User: I have a nanobody designed against ferredoxin:thioredoxin reductase from Spirochaetaceae, possibly just one domain of it.

Target: MKQRTVEETQHFIDKAARHYGWVPVGDAQFRQRIAQGLTDNVNRYGYYLCPCRDGEGLRQEDRDIICPCTYAAPDIADYGQCFCGLFLSPEKSREGGDVSQIPERRPLER

Starting nanobody: QVQLQESGGGLVQAGGSLRLSCAASGNVSKILAMGWYRQAPGKEREFVAAIIGPRLTDYADSVKGRFTISRDNAKNTVYLQMNSLKPEDTAVYYCASNEGSYWGQGTQVTVSS

Computed backbone of the complex, before any changes:
Amino acid sequence: MKQRTVEETQHFIDKAARHYGWVPVGDAQFRQRIAQGLTDNVNRYGYYLCPCRDGEGLRQEDRDIICPCTYAAPDIADYGQCFCGLFLSPEKSREGGDVSQIPERRPLER
Amino acid sequence: QVQLQESGGGLVQAGGSLRLSCAASGNVSKILAMGWYRQAPGKEREFVAAIIGPRLTDYADSVKGRFTISRDNAKNTVYLQMNSLKPEDTAVYYCASNEGSYWGQGTQVTVSS
């Protein structure tokens, strides 16, 4: 019904990070671009579909890549960051929070 | 460290097209985001386009529908396809990684009437 704003998405990002013990990426412009992608997706599909991945646009098909995605916890454990670089481990944040490309953990076929 | 080198700039008539390239070298696996910025004489540098990961793109309103950013990770290269060029697009175009952590030297684009 009501359109979600990017500011509401930024609040969601903070709440999710606090809940899981993660730290949002510190670069404000980078975070803003991901937050805008999430905002566009929630307004289009009704859920925070990962903006860095191809979704089907159907909640049941996309449930593993609704932000925070199923892969975020193991990726943060292994690499200090999730796939999009939105969420960091506390350790990676303290080390400067530089994000990189990491391997895709999502199976190619489902 | 990461080094960025732009190419593909030049002089083109209004309505024409150019394709800019940005080749990355050094510790390139560390680059998650790439982008293009531009600076016209006497103006501040402004955002043009960005790509995060393999597919998340963002564009300045002034270029939406005319410019397309894309990425070839195998070549560690980012492209800016610029179509329907206007004199207002005249600027030095800079490649940047991770929202400005690393910058190229710039390539001149001049669009004549």

How does it sit?

Advisor: All structures and binding effects here are computed estimates that experiments would have to confirm. Numbering runs sequentially along each chain, without an antibody scheme.

The binder's Ala33, Phe47, Ala50 and Ile52 lie against a target helix bearing Phe30 and Arg33. That arginine forms salt bridges with the binder's Asp58 in CDR2 and Glu99 in CDR3. In CDR1, the backbones of Ser29 and Ile31 hydrogen-bond to target Gln101, while Leu32 nestles between that loop and target Phe30. CDR2 reaches the target's Pro51 to Asp54 loop through Arg55 and Leu56.

User: Does lysine in place of Arg55, with alanine in place of Leu56, impair binding?

Advisor: Yes, predicted binding is impaired. Lysine keeps the salt bridge to target Asp54, but alanine cannot reach target Ile34 as leucine does. The binder's Ile52 picks up that contact, yet the smaller hydrophobic side chain is the likelier cost.

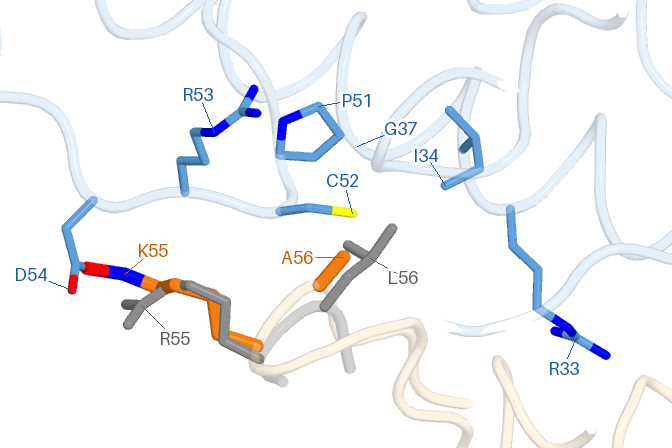
Lysine at 55 and alanine at 56 near target Ile34 and Pro51 to Asp54, with old side chains gray, new ones orange and target residues blue. Throughout, dashed lines are the polar contacts of just the one model drawn; a bond that most other predictions lack is treated as absent in the text.

User: With tryptophan in place of Ala33 and tyrosine in place of Glu99, is affinity gained or lost?

Advisor: Much predicted affinity is lost, and no reliable pose emerges. Tryptophan may crowd target Phe30, which alanine touches, and tyrosine lacks the charge to pair with target Arg33.

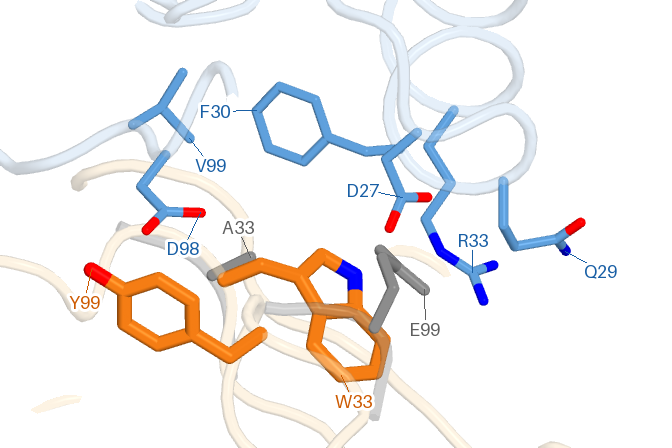
Tryptophan at 33 and tyrosine at 99, overlaid on the earlier pose near target Phe30 and Arg33.

User: If tryptophan in place of Ile52 and histidine in place of Glu99 were the only differences, would binding stay the same?

Advisor: No, it is predicted to fall sharply, with the pose uncertain. Isoleucine's space against target Phe30 and Arg33 may be too small for tryptophan, and Glu99's salt bridge is again sacrificed.

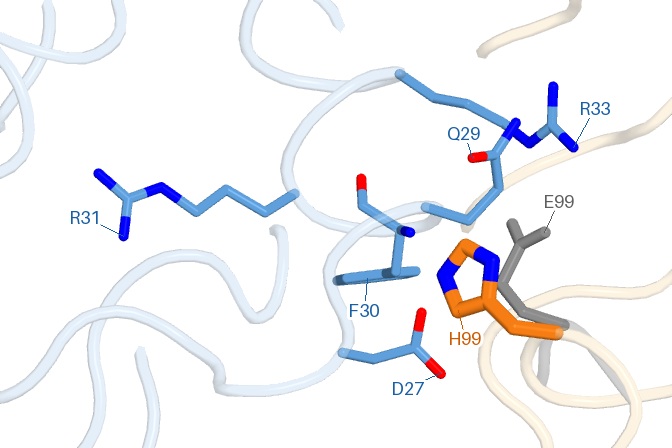
Histidine at 99, overlaid on the earlier pose near target Asp27, Phe30 and Arg33.

User: With valine in place of Ile31 and proline in place of Asp58, how does binding compare?

Advisor: It is modelled as comparable, so the starting design stays. Position 31 bonds to target Gln101 through its backbone, which valine preserves. Proline trades a salt bridge for simple contact with target Arg33, suggesting this bridge is dispensable while Glu99 remains.

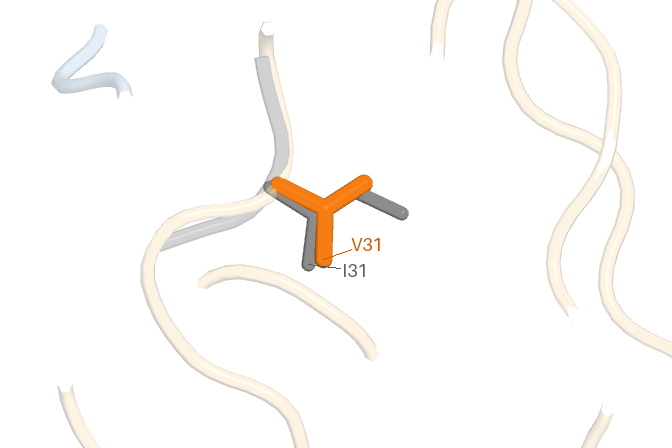
Valine at 31, with no target residue close enough to draw.

User: Would leucine in place of Ser29, with tyrosine in place of Gly53, outcompete the starting design?

Advisor: Yes, it is predicted to, and this variant becomes the best design so far. Leucine keeps the backbone hydrogen bond to target Gln101 and adds side-chain contact. Where glycine has no lasting contact, tyrosine lays a ring against target Phe83 and Gln101. Either edit may help by burying more surface.

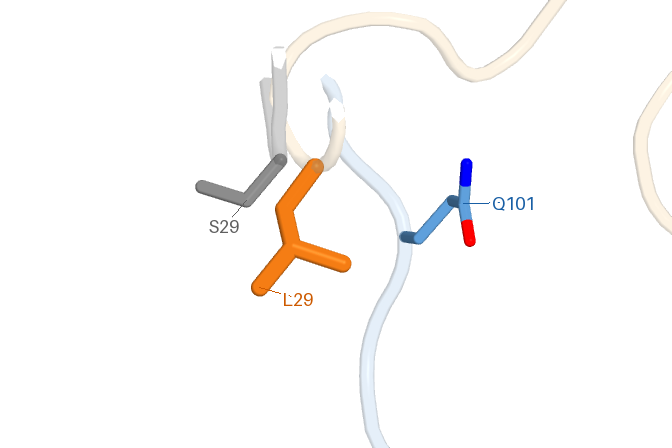
Leucine at 29 beside target Gln101.

User: What follows from proline in place of Arg55 and aspartate in place of Leu56?

Advisor: Decline, predicted to be steep, with no dependable pose. Proline cannot replace arginine's salt bridge to target Asp54, and aspartate brings charge to a hydrophobic spot by target Ile34 and Pro51.

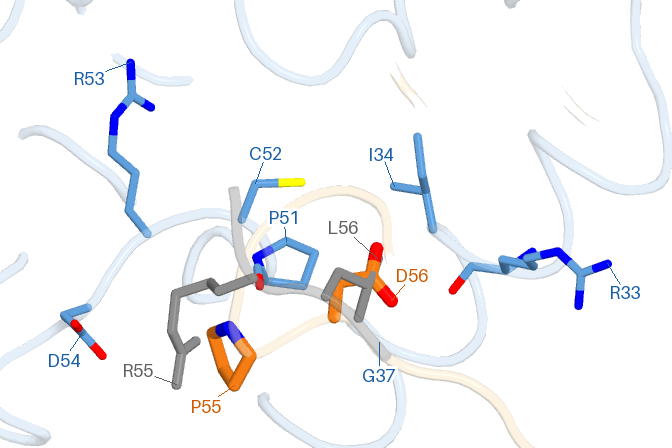
Proline at 55 and aspartate at 56, overlaid on the earlier pose near target Ile34, Pro51 and Asp54.

User: Does arginine in place of Tyr53, with asparagine in place of Asp58, impair binding?

Advisor: Yes, predicted binding weakens. Arginine still touches target Phe83 and Gln101 and adds a hydrogen bond to target Ile102's backbone. Asparagine swaps the salt bridge to target Arg33 for a hydrogen bond. Since Pro58 does without that bridge, I suspect the lost aromatic ring, though the contacts don't settle it.

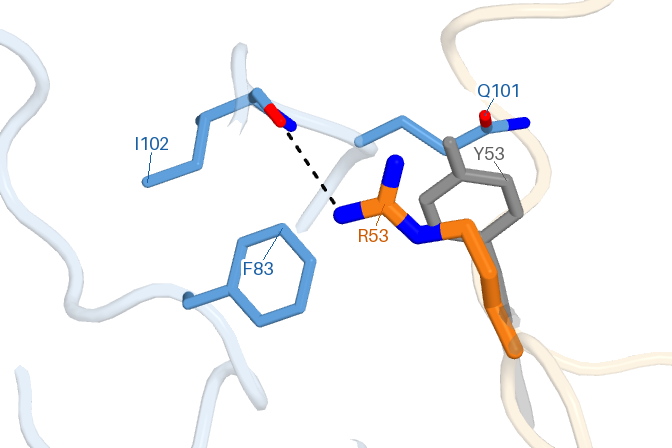
Arginine at 53 beside target Phe83, Gln101 and Ile102.

User: With phenylalanine in place of Leu29 and glutamate in place of Arg55, is affinity gained or lost?

Advisor: The predicted loss is large. Phenylalanine lets go of target Gln101, and the binder's Lys30 takes over the backbone bond. Glutamate puts negative charge beside target Asp54, probably turning attraction into repulsion.

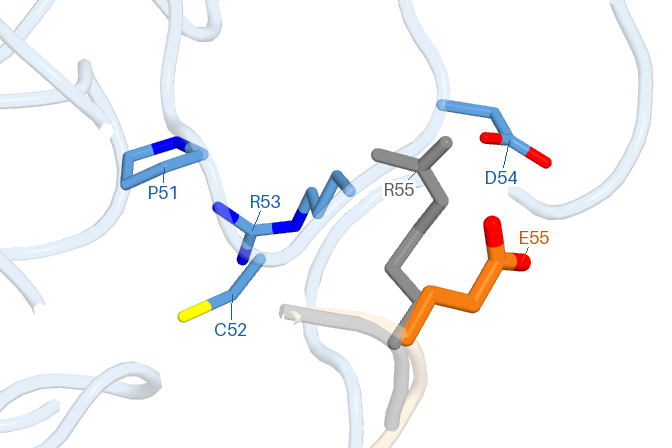
Glutamate at 55 beside target Pro51 to Asp54.

User: With only serine in place of Leu29 and aspartate in place of Glu99, would binding stay the same?

Advisor: No, it is expected to drop greatly. Serine retains only the backbone bond to target Gln101. Aspartate has glutamate's charge but is one carbon shorter, and loses steady contact with the target, including the salt bridge to Arg33. Reach seems to matter as well as charge.

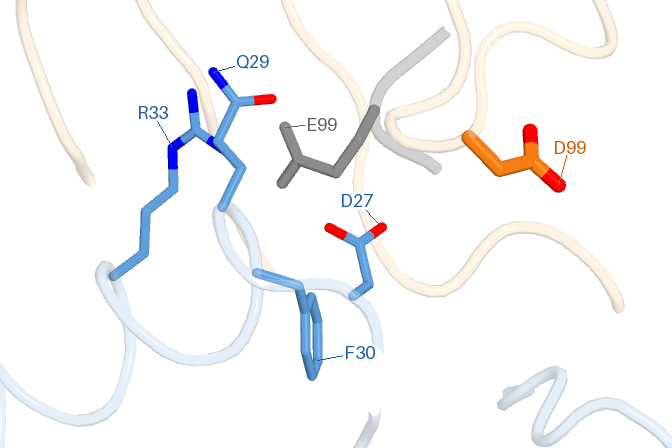
Aspartate at 99 near target Asp27, Gln29, Phe30 and Arg33.

User: With proline in place of Ala50 and glutamate in place of Asp58, how does binding compare?

Advisor: It is predicted to be far worse, and the pose is unresolved. Both original residues meet target Arg33. Glutamate keeps the charge, so proline distorting the binder's strand is the more plausible cause.

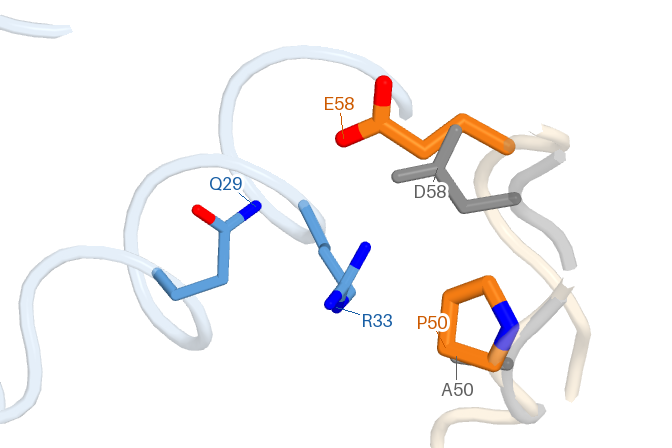
Proline at 50 and glutamate at 58, overlaid on the earlier pose near target Gln29 and Arg33.

User: Would aspartate in place of Leu32, with isoleucine in place of Arg55, outcompete the best design so far?

Advisor: No, it is expected to lose badly and finds no convincing pose. Leucine's niche among target Phe30, Val99, Ser100 and Gln101 probably suits a charge poorly, and isoleucine cannot pair with target Asp54.

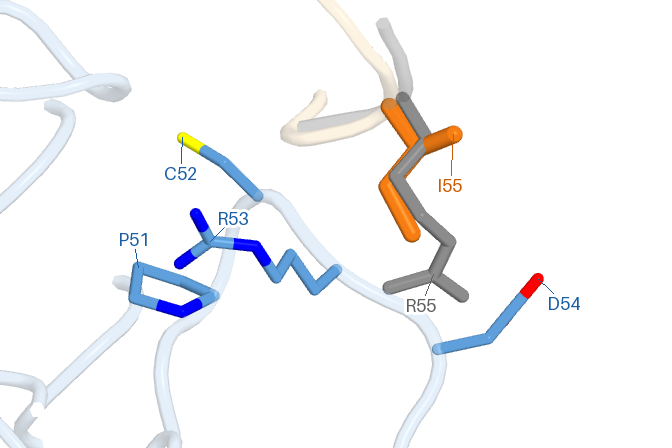
Isoleucine at 55, overlaid on the earlier pose near target Pro51 to Asp54.

User: What follows from valine in place of Ile31 and glutamate in place of Arg55?

Advisor: Decline, and a large one in the predictions. Valine keeps the backbone bond to target Gln101. Glutamate hydrogen-bonds to target Asp54's backbone but faces its negative charge. Because valine appears tolerated in the earlier variant, the charge reversal is the likely cause.

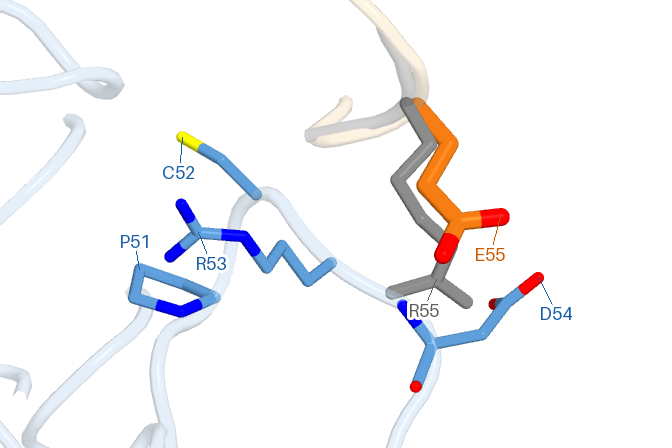
Glutamate at 55 next to target Cys52, Arg53 and Asp54.

User: Does arginine in place of Leu29, with leucine in place of Glu99, impair binding?

Advisor: Yes, predicted binding suffers severely. Arginine holds the backbone bond to target Gln101 but loses the side-chain contact. Leucine still touches target Gln29 and Phe30, yet offers target Arg33 no salt bridge, which hydrophobic contact apparently cannot replace.

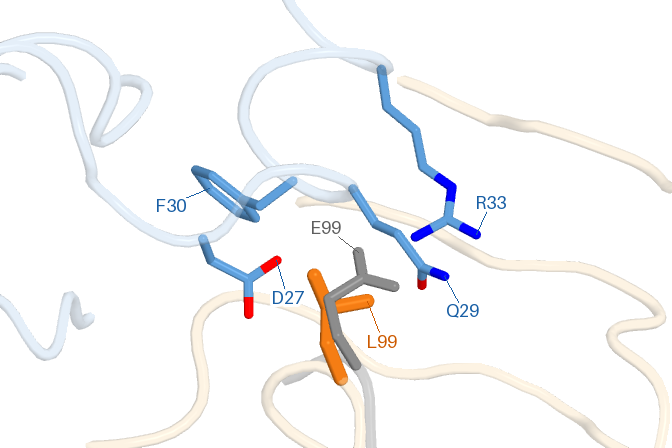
Leucine at 99 near target Gln29, Phe30 and Arg33.

User: With glutamate in place of Pro54 and lysine in place of Arg55, is affinity gained or lost?

Advisor: The predicted gain is large, making this the best design so far. Glutamate gives up proline's contacts with target Cys52 and Phe83, while lysine keeps the salt bridge to target Asp54. The binder's Tyr53 now touches target Cys52 and hydrogen-bonds to target Phe83's backbone, and its Ile52 shifts from target Arg33 to Ile34. Removing proline may let CDR2 settle better, though neither edit is tested alone. The result also points to Ala56 as the weakness of the earlier lysine variant.

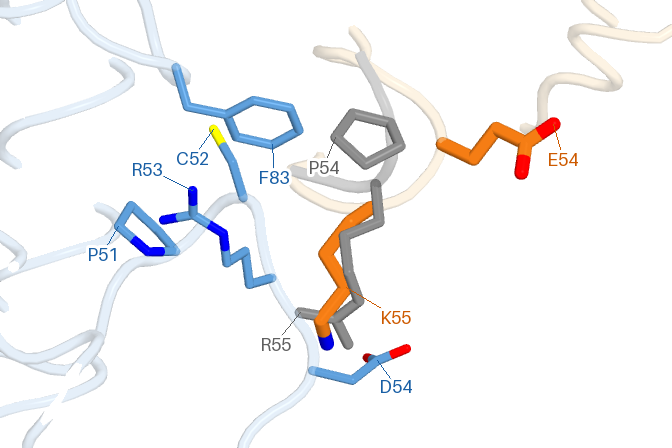
Glutamate at 54 and lysine at 55 near target Cys52, Asp54 and Phe83.

User: With only phenylalanine in place of Leu29 and glycine in place of Leu56, would binding stay the same?

Advisor: No, a major decrease is predicted, with no trustworthy pose. Glycine removes the side chain resting on target Ile34 and Pro51, and phenylalanine may again disturb the backbone bond to target Gln101.

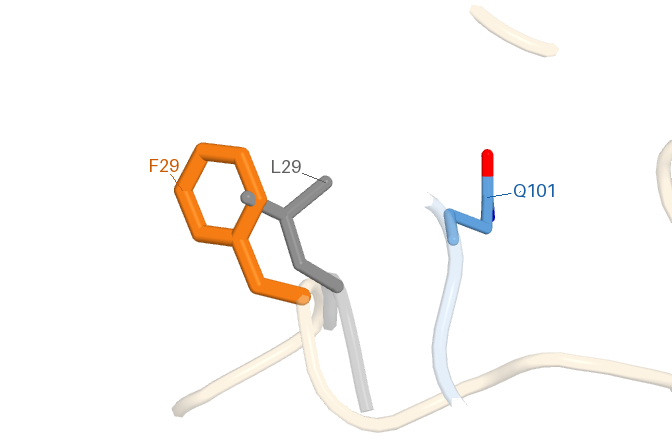
Phenylalanine at 29, overlaid on the earlier pose near target Gln101.

User: With phenylalanine in place of both Lys55 and Glu99, how does binding compare?

Advisor: It is computed to be much worse, and the binder cannot be placed with confidence. Uncharged rings remove two salt bridges at once, to target Asp54 and Arg33, which probably explains it.

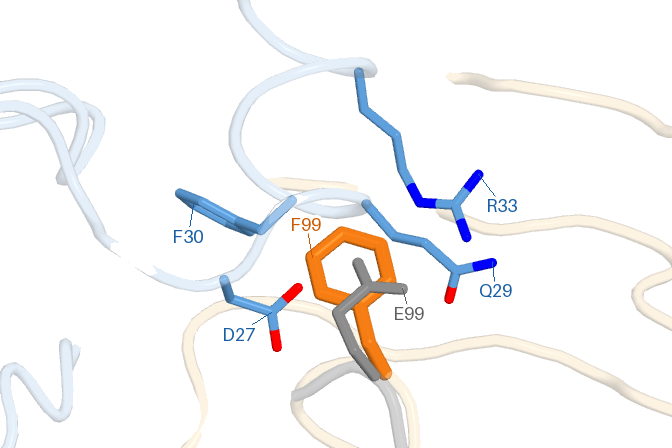
Phenylalanine at 99, overlaid on the earlier pose near target Phe30 and Arg33.

User: Would tyrosine in place of Ala50, with leucine in place of Lys55, outcompete the best design so far?

Advisor: No, it is predicted to fall far behind. Leucine touches target Arg53 and Asp54 but forms no salt bridge. Tyrosine meets target Arg33 as alanine does, but its bulk may displace the binder's Glu99, which loses some contact with that arginine and sits near the like-charged target Asp27.

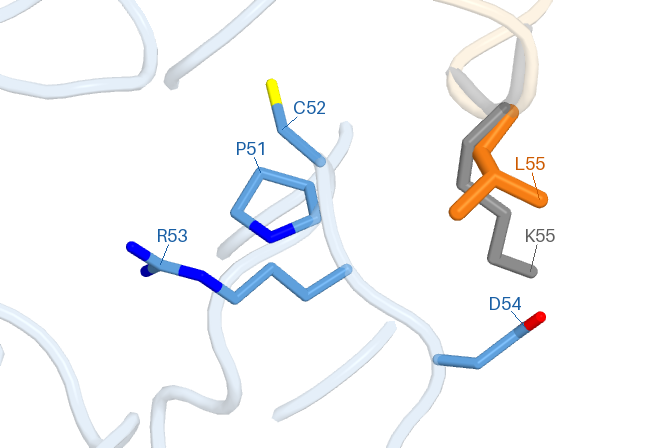
Leucine at 55 beside target Pro51 to Asp54.

User: What follows from asparagine in place of Leu32 and lysine in place of Ala50?

Advisor: Decline, a severe one by prediction, leaving the pose in doubt. Polar asparagine probably fills leucine's niche by target Phe30 and Val99 poorly, and lysine would bring positive charge up to target Arg33.

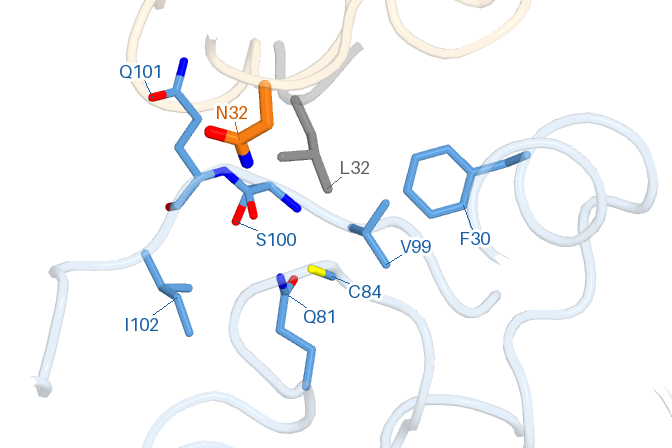
Asparagine at 32, overlaid on the earlier pose near target Phe30 and Val99 to Gln101.

User: Does glycine in place of Ala50, with isoleucine in place of Leu56, impair binding?

Advisor: Yes, predicted binding is greatly impaired. Glycine only grazes target Arg33, and the binder's Glu99 loses close contact with target Phe30 and Arg33. Isoleucine keeps target Ile34 and Pro51 and adds Arg33 and Cys52, so the contacts don't readily explain so large a drop.

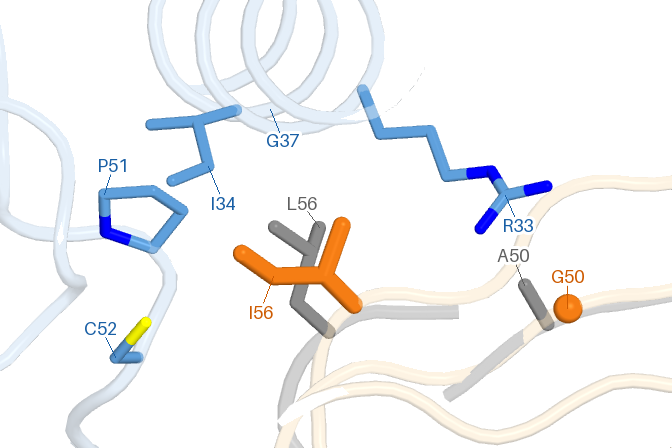
Glycine at 50 and isoleucine at 56 near target Arg33, Ile34, Pro51 and Cys52.

User: Which design is best overall?

Advisor: The one carrying Leu29, Tyr53, Glu54 and Lys55. It is predicted to bind far better than the start, with a confidently modelled interface.

Final nanobody: QVQLQESGGGLVQAGGSLRLSCAASGNVLKILAMGWYRQAPGKEREFVAAIIYEKLTDYADSVKGRFTISRDNAKNTVYLQMNSLKPEDTAVYYCASNEGSYWGQGTQVTVSS

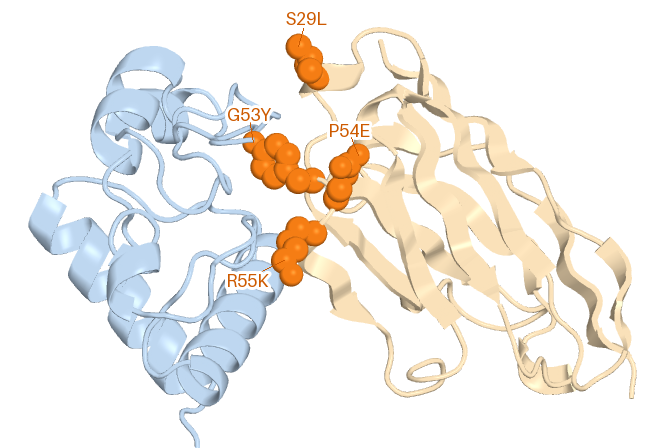
The final complex, with the target pale blue, the binder pale orange and side chains that differ from the start as orange spheres.

User: What does this target want from a binder?

Advisor: The predictions favor two charge pairs: glutamate at binder position 99 for target Arg33, and a positive side chain at 55, lysine in the best design, for target Asp54. Between them, they favor leucines at 32 and 56 against target Phe30 and Ile34 respectively, isoleucine at 52, and small alanines at 33 and 50.

Tyrosine at 53 suits target Phe83, alongside glutamate at 54, which makes no steady contact itself. CDR1 holds target Gln101 through backbone bonds at 29 and 31, with leucine at 29 in the best design. Positions 31 and 58 look more forgiving.

The predictions argue against a neutral or negative residue at 55, a shorter or uncharged one at 99, polar residues at 32, small or charged ones at 56, phenylalanine at 29, and bulk at 33, 50 or 52. Because the edits come in pairs, each single-position preference remains an inference.